The target is a histidine kinase/HSP90-like ATPase domain-containing protein from Sorangium.

Target sequence: MQPLLNTSIRPVWSSIRAPRASVREVLAQYPSALVDAAAMTACELLENAIKYGDEVPAAPTILFRLGLAGGRLDIVTVNDCTDHSSASRLLRRIQPLRDAPNKMDPYIERLQEMLHGPSESANLGLYRIALEGGFSLDATYTDEVVTVTAIRRIYG

Starting minibinder sequence: MSEETKRKFEEYVDEVAESDPEVRELFERIDRADSFRELNRLSRRVYRELEKAFGRPGQGKKALAAGILYALVLQKMMRYKDEEDYDYFRD

Backbone model:
């Protein structure tokens, strides 16, 4: 299967605009609700890849893919992450969003944690992908590489 | 969500709303809204406020209040889920 988008971007915040625009372009024939959800999801995944990835600003080390086949939309980011504790935290955040039958439950649990713990930065964008975007999330960490995949059915 | 959790969430939002007119406005509008379309627009506005507050020094309480408002608006939208076929056209 050949992706509709398959590109590399530099791990800097300014790099997100072009993939977001490309997502809107390649999905322009689909309902606006799907296009908006996919563009939002791409932005959130790329933000996570930059946040959790190694700082190599000159090199386009983040891989970004978007594929559509058999009524299934996949959005994928791949980034290097030599910080194992950061990767572990990301995987722990994603695991309830992969497994829970009601994605609101892990979100509420996260908010309860924030009420009773230190109020450091809380990236809630992954919950938006699941709750508003309608995507299932999965992540793997192998050989210091993080892969995050967002999957959504678009005909069902 | 349990009634106890909802009460604690709303208490937190009320405390933040005492000094943040934007949080107060959003909380009141979510409470008054009675259609899927209006709630859907509010959910996007709430998330924008969360993004603005996220990671900024001194904005942790506003970020959490916005996160709670996001939970409340999404949960209220479930009451009106069958009201619109919004998923296809979104406006």
């Amino acid at each position: 299967m050949q992706p509709l988008l398959n590109t590399s971007i530099r791990p800097v915040w300014s790099s997100i605009r072009a993939p977001r625009a490309s997502v809107r372009e390649v999905l322009a024939q689909y309902p606006s609700a799907l296009v908006d959800a996919a563009a939002m999801t791409a932005c959130e995944l790329l933000e996570n890849a930059i946040k959790y990835g190694d700082e190599v600003p000159a090199a386009p080390t983040i891989l970004f893919r978007l594929g559509l086949a058999g009524g299934r939309l996949d959005i994928v980011t791949v980034n290097d992450c030599t910080d194992h504790s950061s990767a572990s935290r990301l995987l722990r955040r994603i695991q309830p969003l992969r497994d829970a039958p009601n994605k609101m439950d892990p979100y509420i649990e996260r908010l309860q944690e924030m009420l009773h713990g230190p109020s450091e930065s809380a990236n809630l964008g992954l919950y938006r992908i699941a709750l508003e975007g309608g995507f299932s999330l999965d992540a793997t960490y192998t050989d210091e590489v993080v892969t995050v995949t967002a999957i959504r059915r678009i005909y069902g | 969500m349990s009634e106890e959790t909802k009460r604690k969430f709303e208490e937190y939002v009320d405390e933040v709303a005492e000094s943040d007119p934007e949080v107060r406005e959003l909380f009141e509008r979510i409470d008054r809204a009675d259609s899927f379309r209006e709630l859907n627009r509010l959910s996007r506005r709430v998330y924008r406020e969360l993004e603005k507050a996220f990671g900024r020094p001194g904005q942790g309480k506003k970020a959490l209040a916005a996160g709670i408002l996001y939970a409340l608006v999404l949960q209220k939208m479930m009451r009106y889920k069958d009201e619109e076929d919004y998923d296809y056209f979104r406006d």

All structures and binding effects described here come from computation, not experiment.

## Variant 1: Positions 54, 64, 70 and 74

The predicted affinity conferred by phenylalanine 54 to tyrosine, leucine 64 to alanine, tyrosine 70 to phenylalanine and leucine 74 to aspartate falls far below that of the starting design, our initial baseline. No reliable binding arrangement emerges. Originally, Leu64 meets target Met114 and Leu115, Tyr70 hydrogen-bonds to target Glu132, and Leu74 lies against target Met104 and Leu131. Burying aspartate there is probably costly, although no mutation can be singled out.

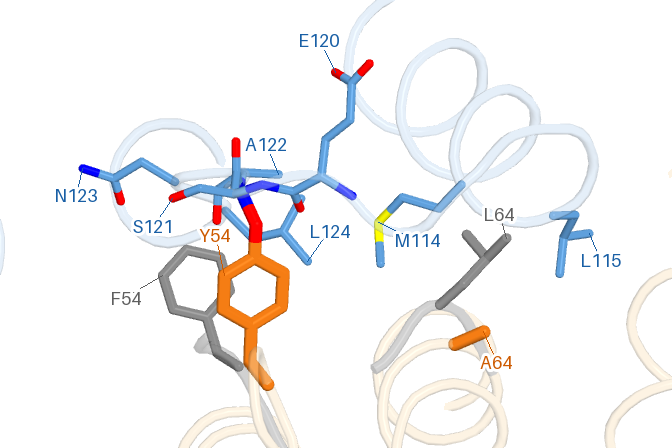
Phenylalanine 54 to tyrosine and leucine 64 to alanine (old side chains gray, new orange), with target Met114, Leu115 and Ala122 (blue). Dashes in these pictures mark polar contacts in a single prediction; the text follows the consensus of the predictions, so the two can differ.

## Variant 2: Position 54

It seems that phenylalanine 54 to leucine is inconsequential for predicted binding. This loop residue's ring rests on target Ala122, whereas leucine only grazes target Ala122 and Leu124, suggesting that the original contact contributes little.

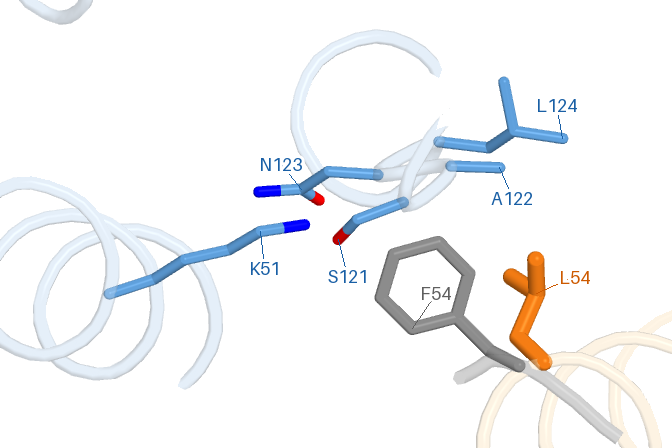
Phenylalanine 54 to leucine, with target Ala122 and Leu124.

## Variant 3: Position 89

Relative to the baseline, a binder with phenylalanine 89 to glutamate is expected to bind about equally well. Neither side chain steadily engages the target from this loop, which may explain the tolerance.

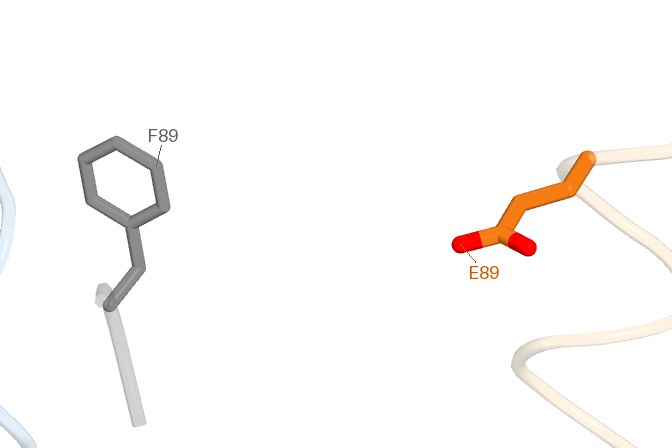
Phenylalanine 89 to glutamate, with the old binder superimposed on the new pose and no target residue nearby.

## Variant 4: Position 47

The model says that tyrosine 47 to asparagine leaves binding essentially intact. On helix 3, tyrosine hydrogen-bonds to target Glu44 and leans against target Arg128. With asparagine, the binder shifts: Asn47 replaces Tyr70 as the partner of target Glu132, and Ile68 reaches target Leu111. Gains and losses apparently balance.

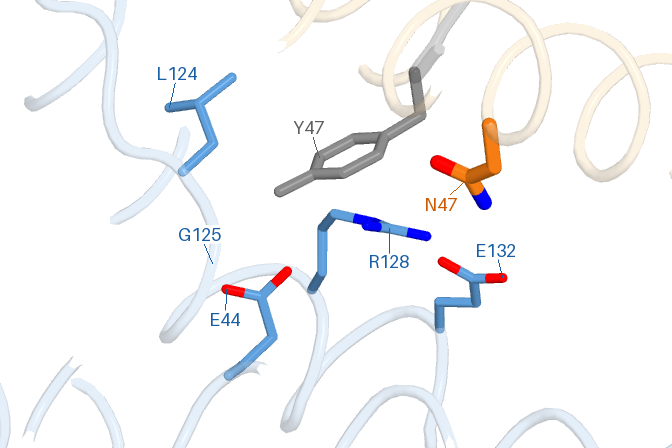
Tyrosine 47 to asparagine, with target Glu44, Arg128 and Glu132.

## Variant 5: Position 44

With arginine 44 to aspartate, the binder is predicted to perform like the baseline. A marginal contact with target Glu132 gives way to a salt bridge with target Arg128. A new ion pair need not pay off, since both charges must give up interactions with water.

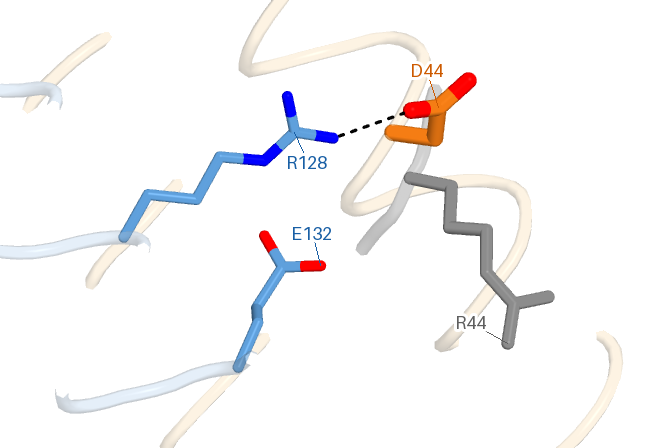
Arginine 44 to aspartate, with target Arg128 and Glu132.

## Variant 6: Positions 71, 74 and 75

The computed affinity conferred by alanine 71 to valine, leucine 74 to isoleucine and glutamine 75 to isoleucine trails the baseline's by a wide margin. The binder's placement becomes uncertain. Previously, Ala71 sits against target Tyr107, while Leu74 and, faintly, Gln75 meet target Met104. All three replacements branch at the beta carbon, which may strain helix 4 or spoil its fit.

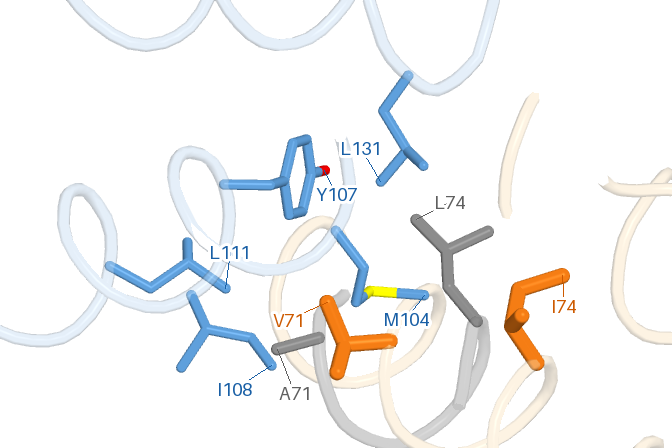
Alanine 71 to valine and leucine 74 to isoleucine, with target Met104, Tyr107 and Leu131.

## Variant 7: Positions 54, 67 and 90

Together, phenylalanine 54 to tyrosine, glycine 67 to arginine and arginine 90 to lysine seem highly unfavorable to predicted binding. The model finds no dependable complex. In the baseline, Arg90 pairs with target Asp36, and the Gly67 backbone hydrogen-bonds to target Tyr107. So close an approach may leave no room for arginine at 67.

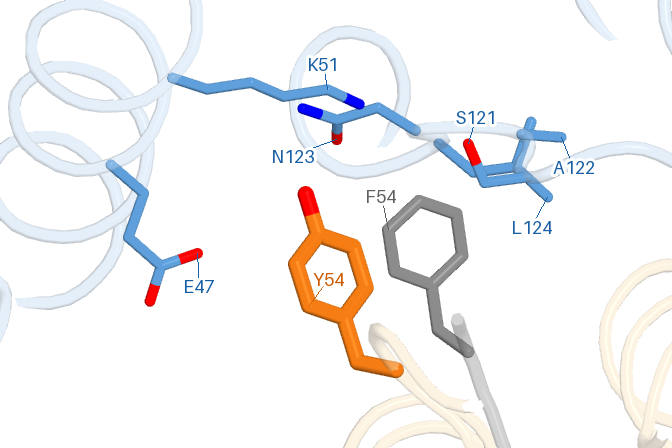
Phenylalanine 54 to tyrosine, superimposed on the earlier pose, with target Ser121 through Leu124.

## Variant 8: Position 51

Relative to the baseline, a binder with glutamate 51 to lysine is predicted to bind better. Glutamate sits near the likewise negative target Glu44, whereas lysine forms a salt bridge with target Glu47. Reversing the charge probably turns repulsion into attraction. This variant replaces the starting design as the baseline.

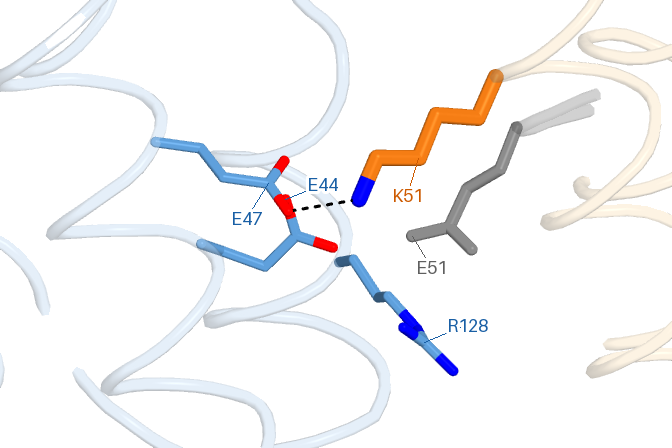
Glutamate 51 to lysine, with target Glu44, Glu47 and Arg128.

## Variant 9: Positions 51, 54, 71 and 90

The model says that lysine 51 to tryptophan, phenylalanine 54 to glutamine, alanine 71 to tyrosine and arginine 90 to lysine jointly weaken the interface. Gln54 hydrogen-bonds to the backbone of target Ala122, and Tyr71 spreads across target Met104, Tyr107 and Ile108. Losing the salt bridge to target Glu47 may outweigh these additions.

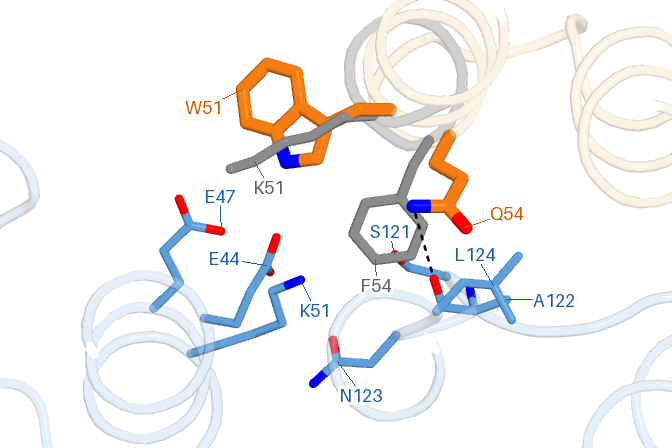
Phenylalanine 54 to glutamine and lysine 51 to tryptophan, with target Glu47 and Ala122.

## Variant 10: Positions 9, 74 and 75

With phenylalanine 9 to glutamate, leucine 74 to glutamate and glutamine 75 to methionine, the binder is predicted to underperform the baseline severely. Phe9, on helix 1, normally covers target Ile108, Leu111, Gln112 and Leu115. The variant docks differently, with Glu9 by target Met114 and Leu124, and Glu74 away from target Met104 and Leu131. The original, largely nonpolar sites presumably accommodate charge poorly.

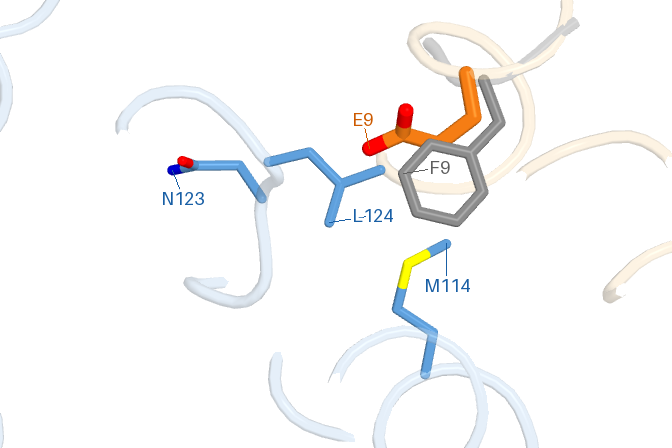
Phenylalanine 9 to glutamate near target Met114 and Leu124, with the old binder superimposed on the new pose.

## Variant 11: Positions 12, 54 and 60

The predicted affinity conferred by tyrosine 12 to isoleucine, phenylalanine 54 to tyrosine and glycine 60 to phenylalanine exceeds the baseline's. Phe60 supplies a ring where there was no side chain, covering target Met114, Gly117 and Pro118. Tyr54 hydrogen-bonds to target Arg110 and nestles among target Met114, Ser121, Ala122 and Leu124. The added burial plausibly outweighs Ile12's looser contact with target Leu115 and Thr5's lost hydrogen bond to target Gln112. All three mutations carry forward.

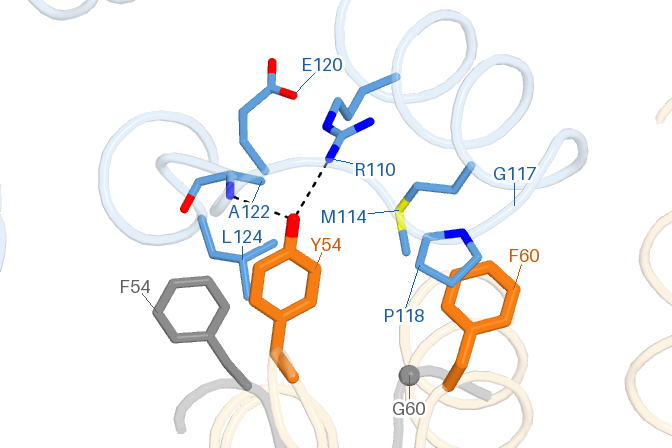
Phenylalanine 54 to tyrosine and glycine 60 to phenylalanine, with target Arg110, Met114 and Pro118.

## Variant 12: Positions 9, 67 and 89

It seems that combining phenylalanine 9 to tyrosine, glycine 67 to leucine and phenylalanine 89 to tyrosine is very unfavorable to computed binding. No trustworthy structure results. Leu67 may crowd target Tyr107, or Tyr9 may bury its hydroxyl beside target Ile108 and Leu111.

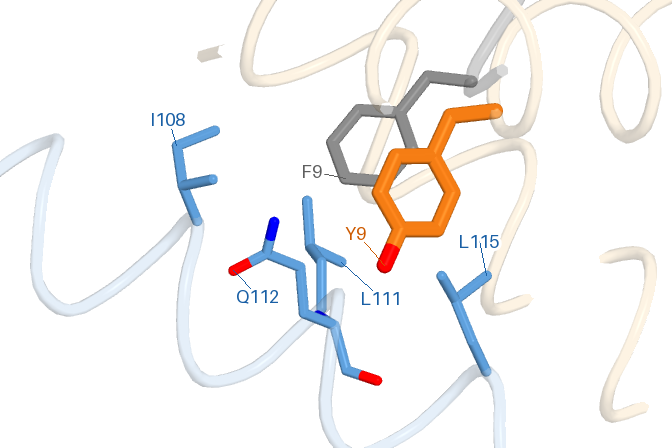
Phenylalanine 9 to tyrosine, superimposed on the earlier pose, with target Ile108, Leu111 and Gln112.

## Variant 13: Positions 14, 47, 50 and 89

Relative to the baseline, a binder with aspartate 14 to arginine, tyrosine 47 to phenylalanine, leucine 50 to tyrosine and phenylalanine 89 to tryptophan is expected to bind better. Phe47 gives up the hydrogen bond to target Glu44 and lies across target Leu124, Gly125 and Arg128, while that glutamate now pairs with binder Lys51. Tyr50 keeps leucine's contact with target Leu124 and adds a hydrogen bond to its backbone. Tyr54 switches from target Arg110 to the target's own Lys51. Arg14 and Trp89 lack lasting contacts, so positions 47 and 50 are the likelier contributors. All four mutations join the baseline.

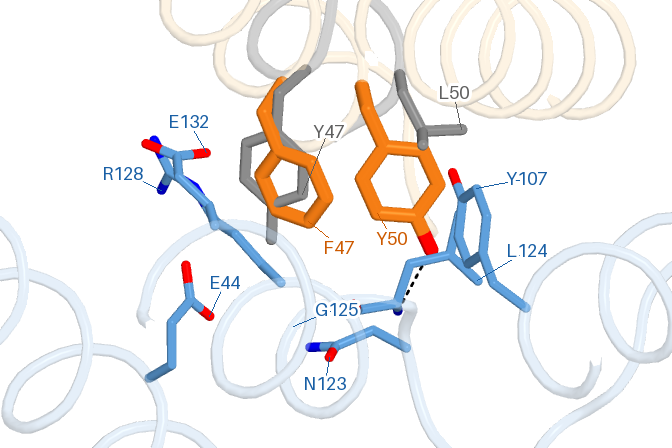
Tyrosine 47 to phenylalanine and leucine 50 to tyrosine, with target Glu44, Leu124 and Arg128.

## Variant 14: Position 68

The model says that isoleucine 68 to alanine greatly weakens the interface. Both residues merely brush target Leu111, so their direct contacts do not explain the result. Phe9 loses target Gln112 and Phe60 loses target Gly117, hinting that Ile68 supports the binder's shape.

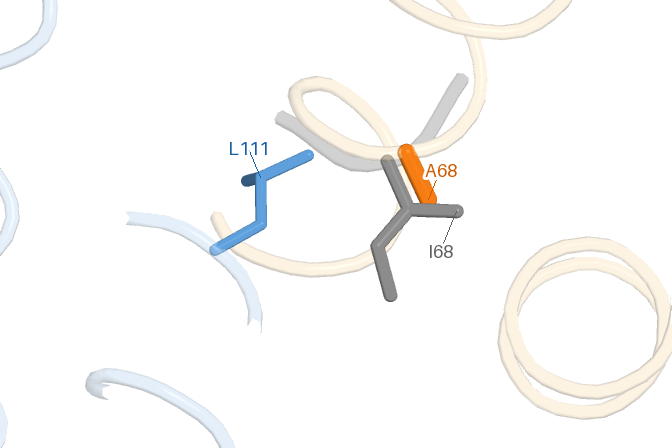
Isoleucine 68 to alanine, with target Leu111.

## Variant 15: Positions 5, 54 and 60

With threonine 5 to leucine, tyrosine 54 to isoleucine and phenylalanine 60 to glutamine, the binder is predicted to roughly match the baseline, which is retained. Tyr54's hydrogen bonds and Phe60's packing disappear, while Leu5 settles against target Gln112 and Ile54 against target Ser121. These contacts may compensate, but do not clearly explain the tie.

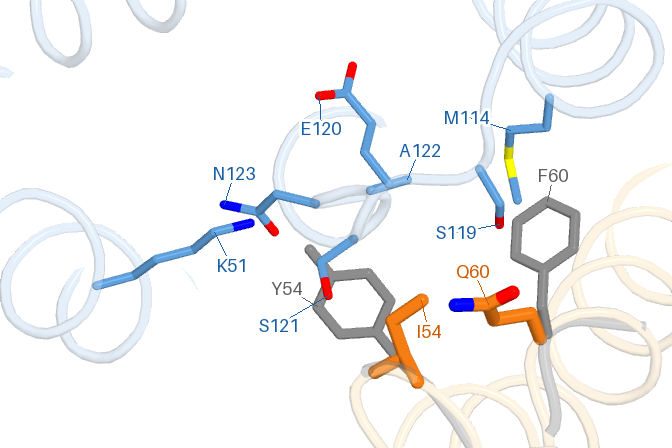
Tyrosine 54 to isoleucine and phenylalanine 60 to glutamine, with target Met114, Ser119 and Ser121.

## Variant 16: Position 67

The modelled affinity conferred by glycine 67 to valine trails the baseline's. Valine keeps the backbone hydrogen bond to target Tyr107 and reaches target Leu111 and Leu124. However, Tyr50 loses its hydrogen bond and Phe60 parts from target Met114. Added bulk probably wedges the surfaces apart, consistent with variants 7 and 12.

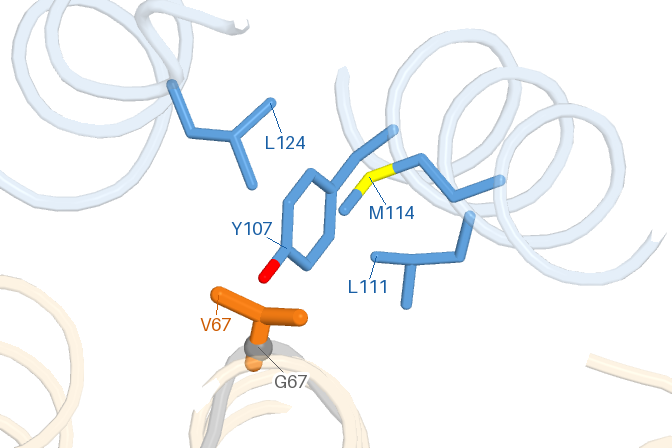
Glycine 67 to valine, with target Tyr107, Leu111 and Leu124.

## Variant 17: Positions 9, 60 and 88

Together, phenylalanine 9 to leucine, phenylalanine 60 to leucine and tyrosine 88 to glutamate seem strongly unfavorable to predicted binding. Leu9 only skims target Ile108 and Leu115, Leu60 moves to target Ser119, and Tyr50's hydrogen bond disappears. Glu88's contact with target Ala33 and a salt bridge from Arg44 to target Asp36 apparently cannot offset these losses.

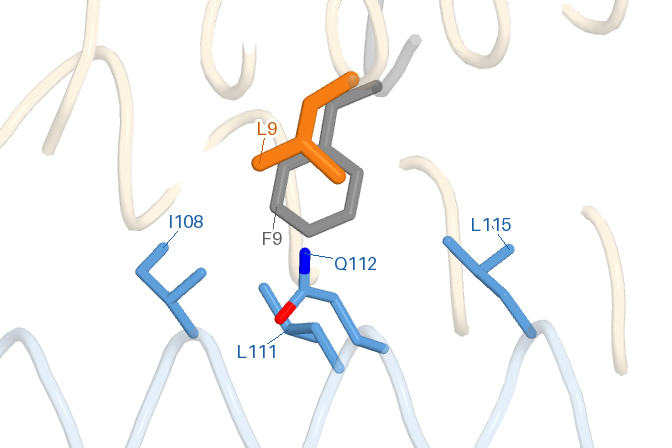
Phenylalanine 9 to leucine, with target Ile108, Leu111 and Leu115.

## Variant 18: Position 51

Relative to the baseline, a binder with lysine 51 to methionine is predicted to bind far worse. The salt bridges to target Glu44 and Glu47 vanish, as does Tyr50's hydrogen bond. Methionine is similar in size but neutral, which points to charge as the important property.

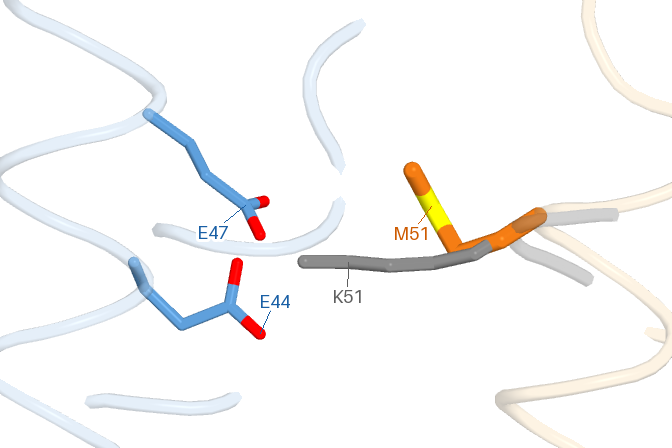
Lysine 51 to methionine, with target Glu44 and Glu47.

## What the predictions favor

The best design is variant 13, which includes the mutations of variants 8 and 11 and is predicted to bind far better than the starting design.

Final sequence: MSEETKRKFEEIVREVAESDPEVRELFERIDRADSFRELNRLSRRVFREYKKAYGRPGQFKKALAAGILYALVLQKMMRYKDEEDYDYWRD

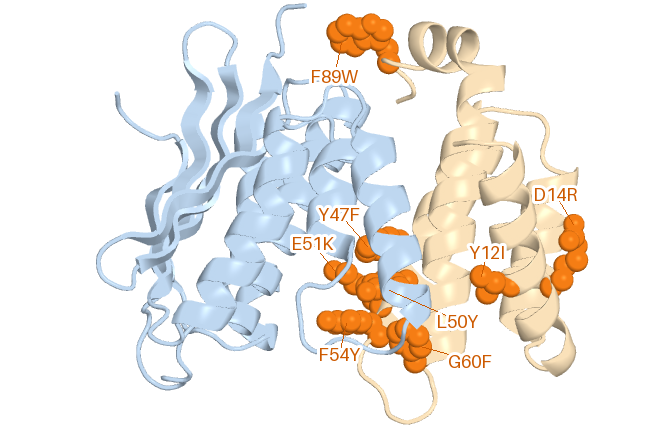
The final complex, with the target pale blue, the binder pale orange and mutated side chains as orange spheres.

The predictions favor a positive charge at binder position 51, facing target Glu44 and Glu47; glycine at 67, where helix 4 approaches target Tyr107; and isoleucine over alanine at 68. Single mutations support each preference.

Combined mutations suggest keeping Phe9 and Leu74 against the target's nonpolar helical surface, with Phe47 and a hydrogen-bonding Tyr50 beside target Leu124. Aromatic residues at 54 and 60 suit the neighboring target loop but appear replaceable. The predictions discourage losing the positive charge at 51, adding bulk at 67, shrinking residues 9 or 68, and placing acidic side chains at 9 or 74.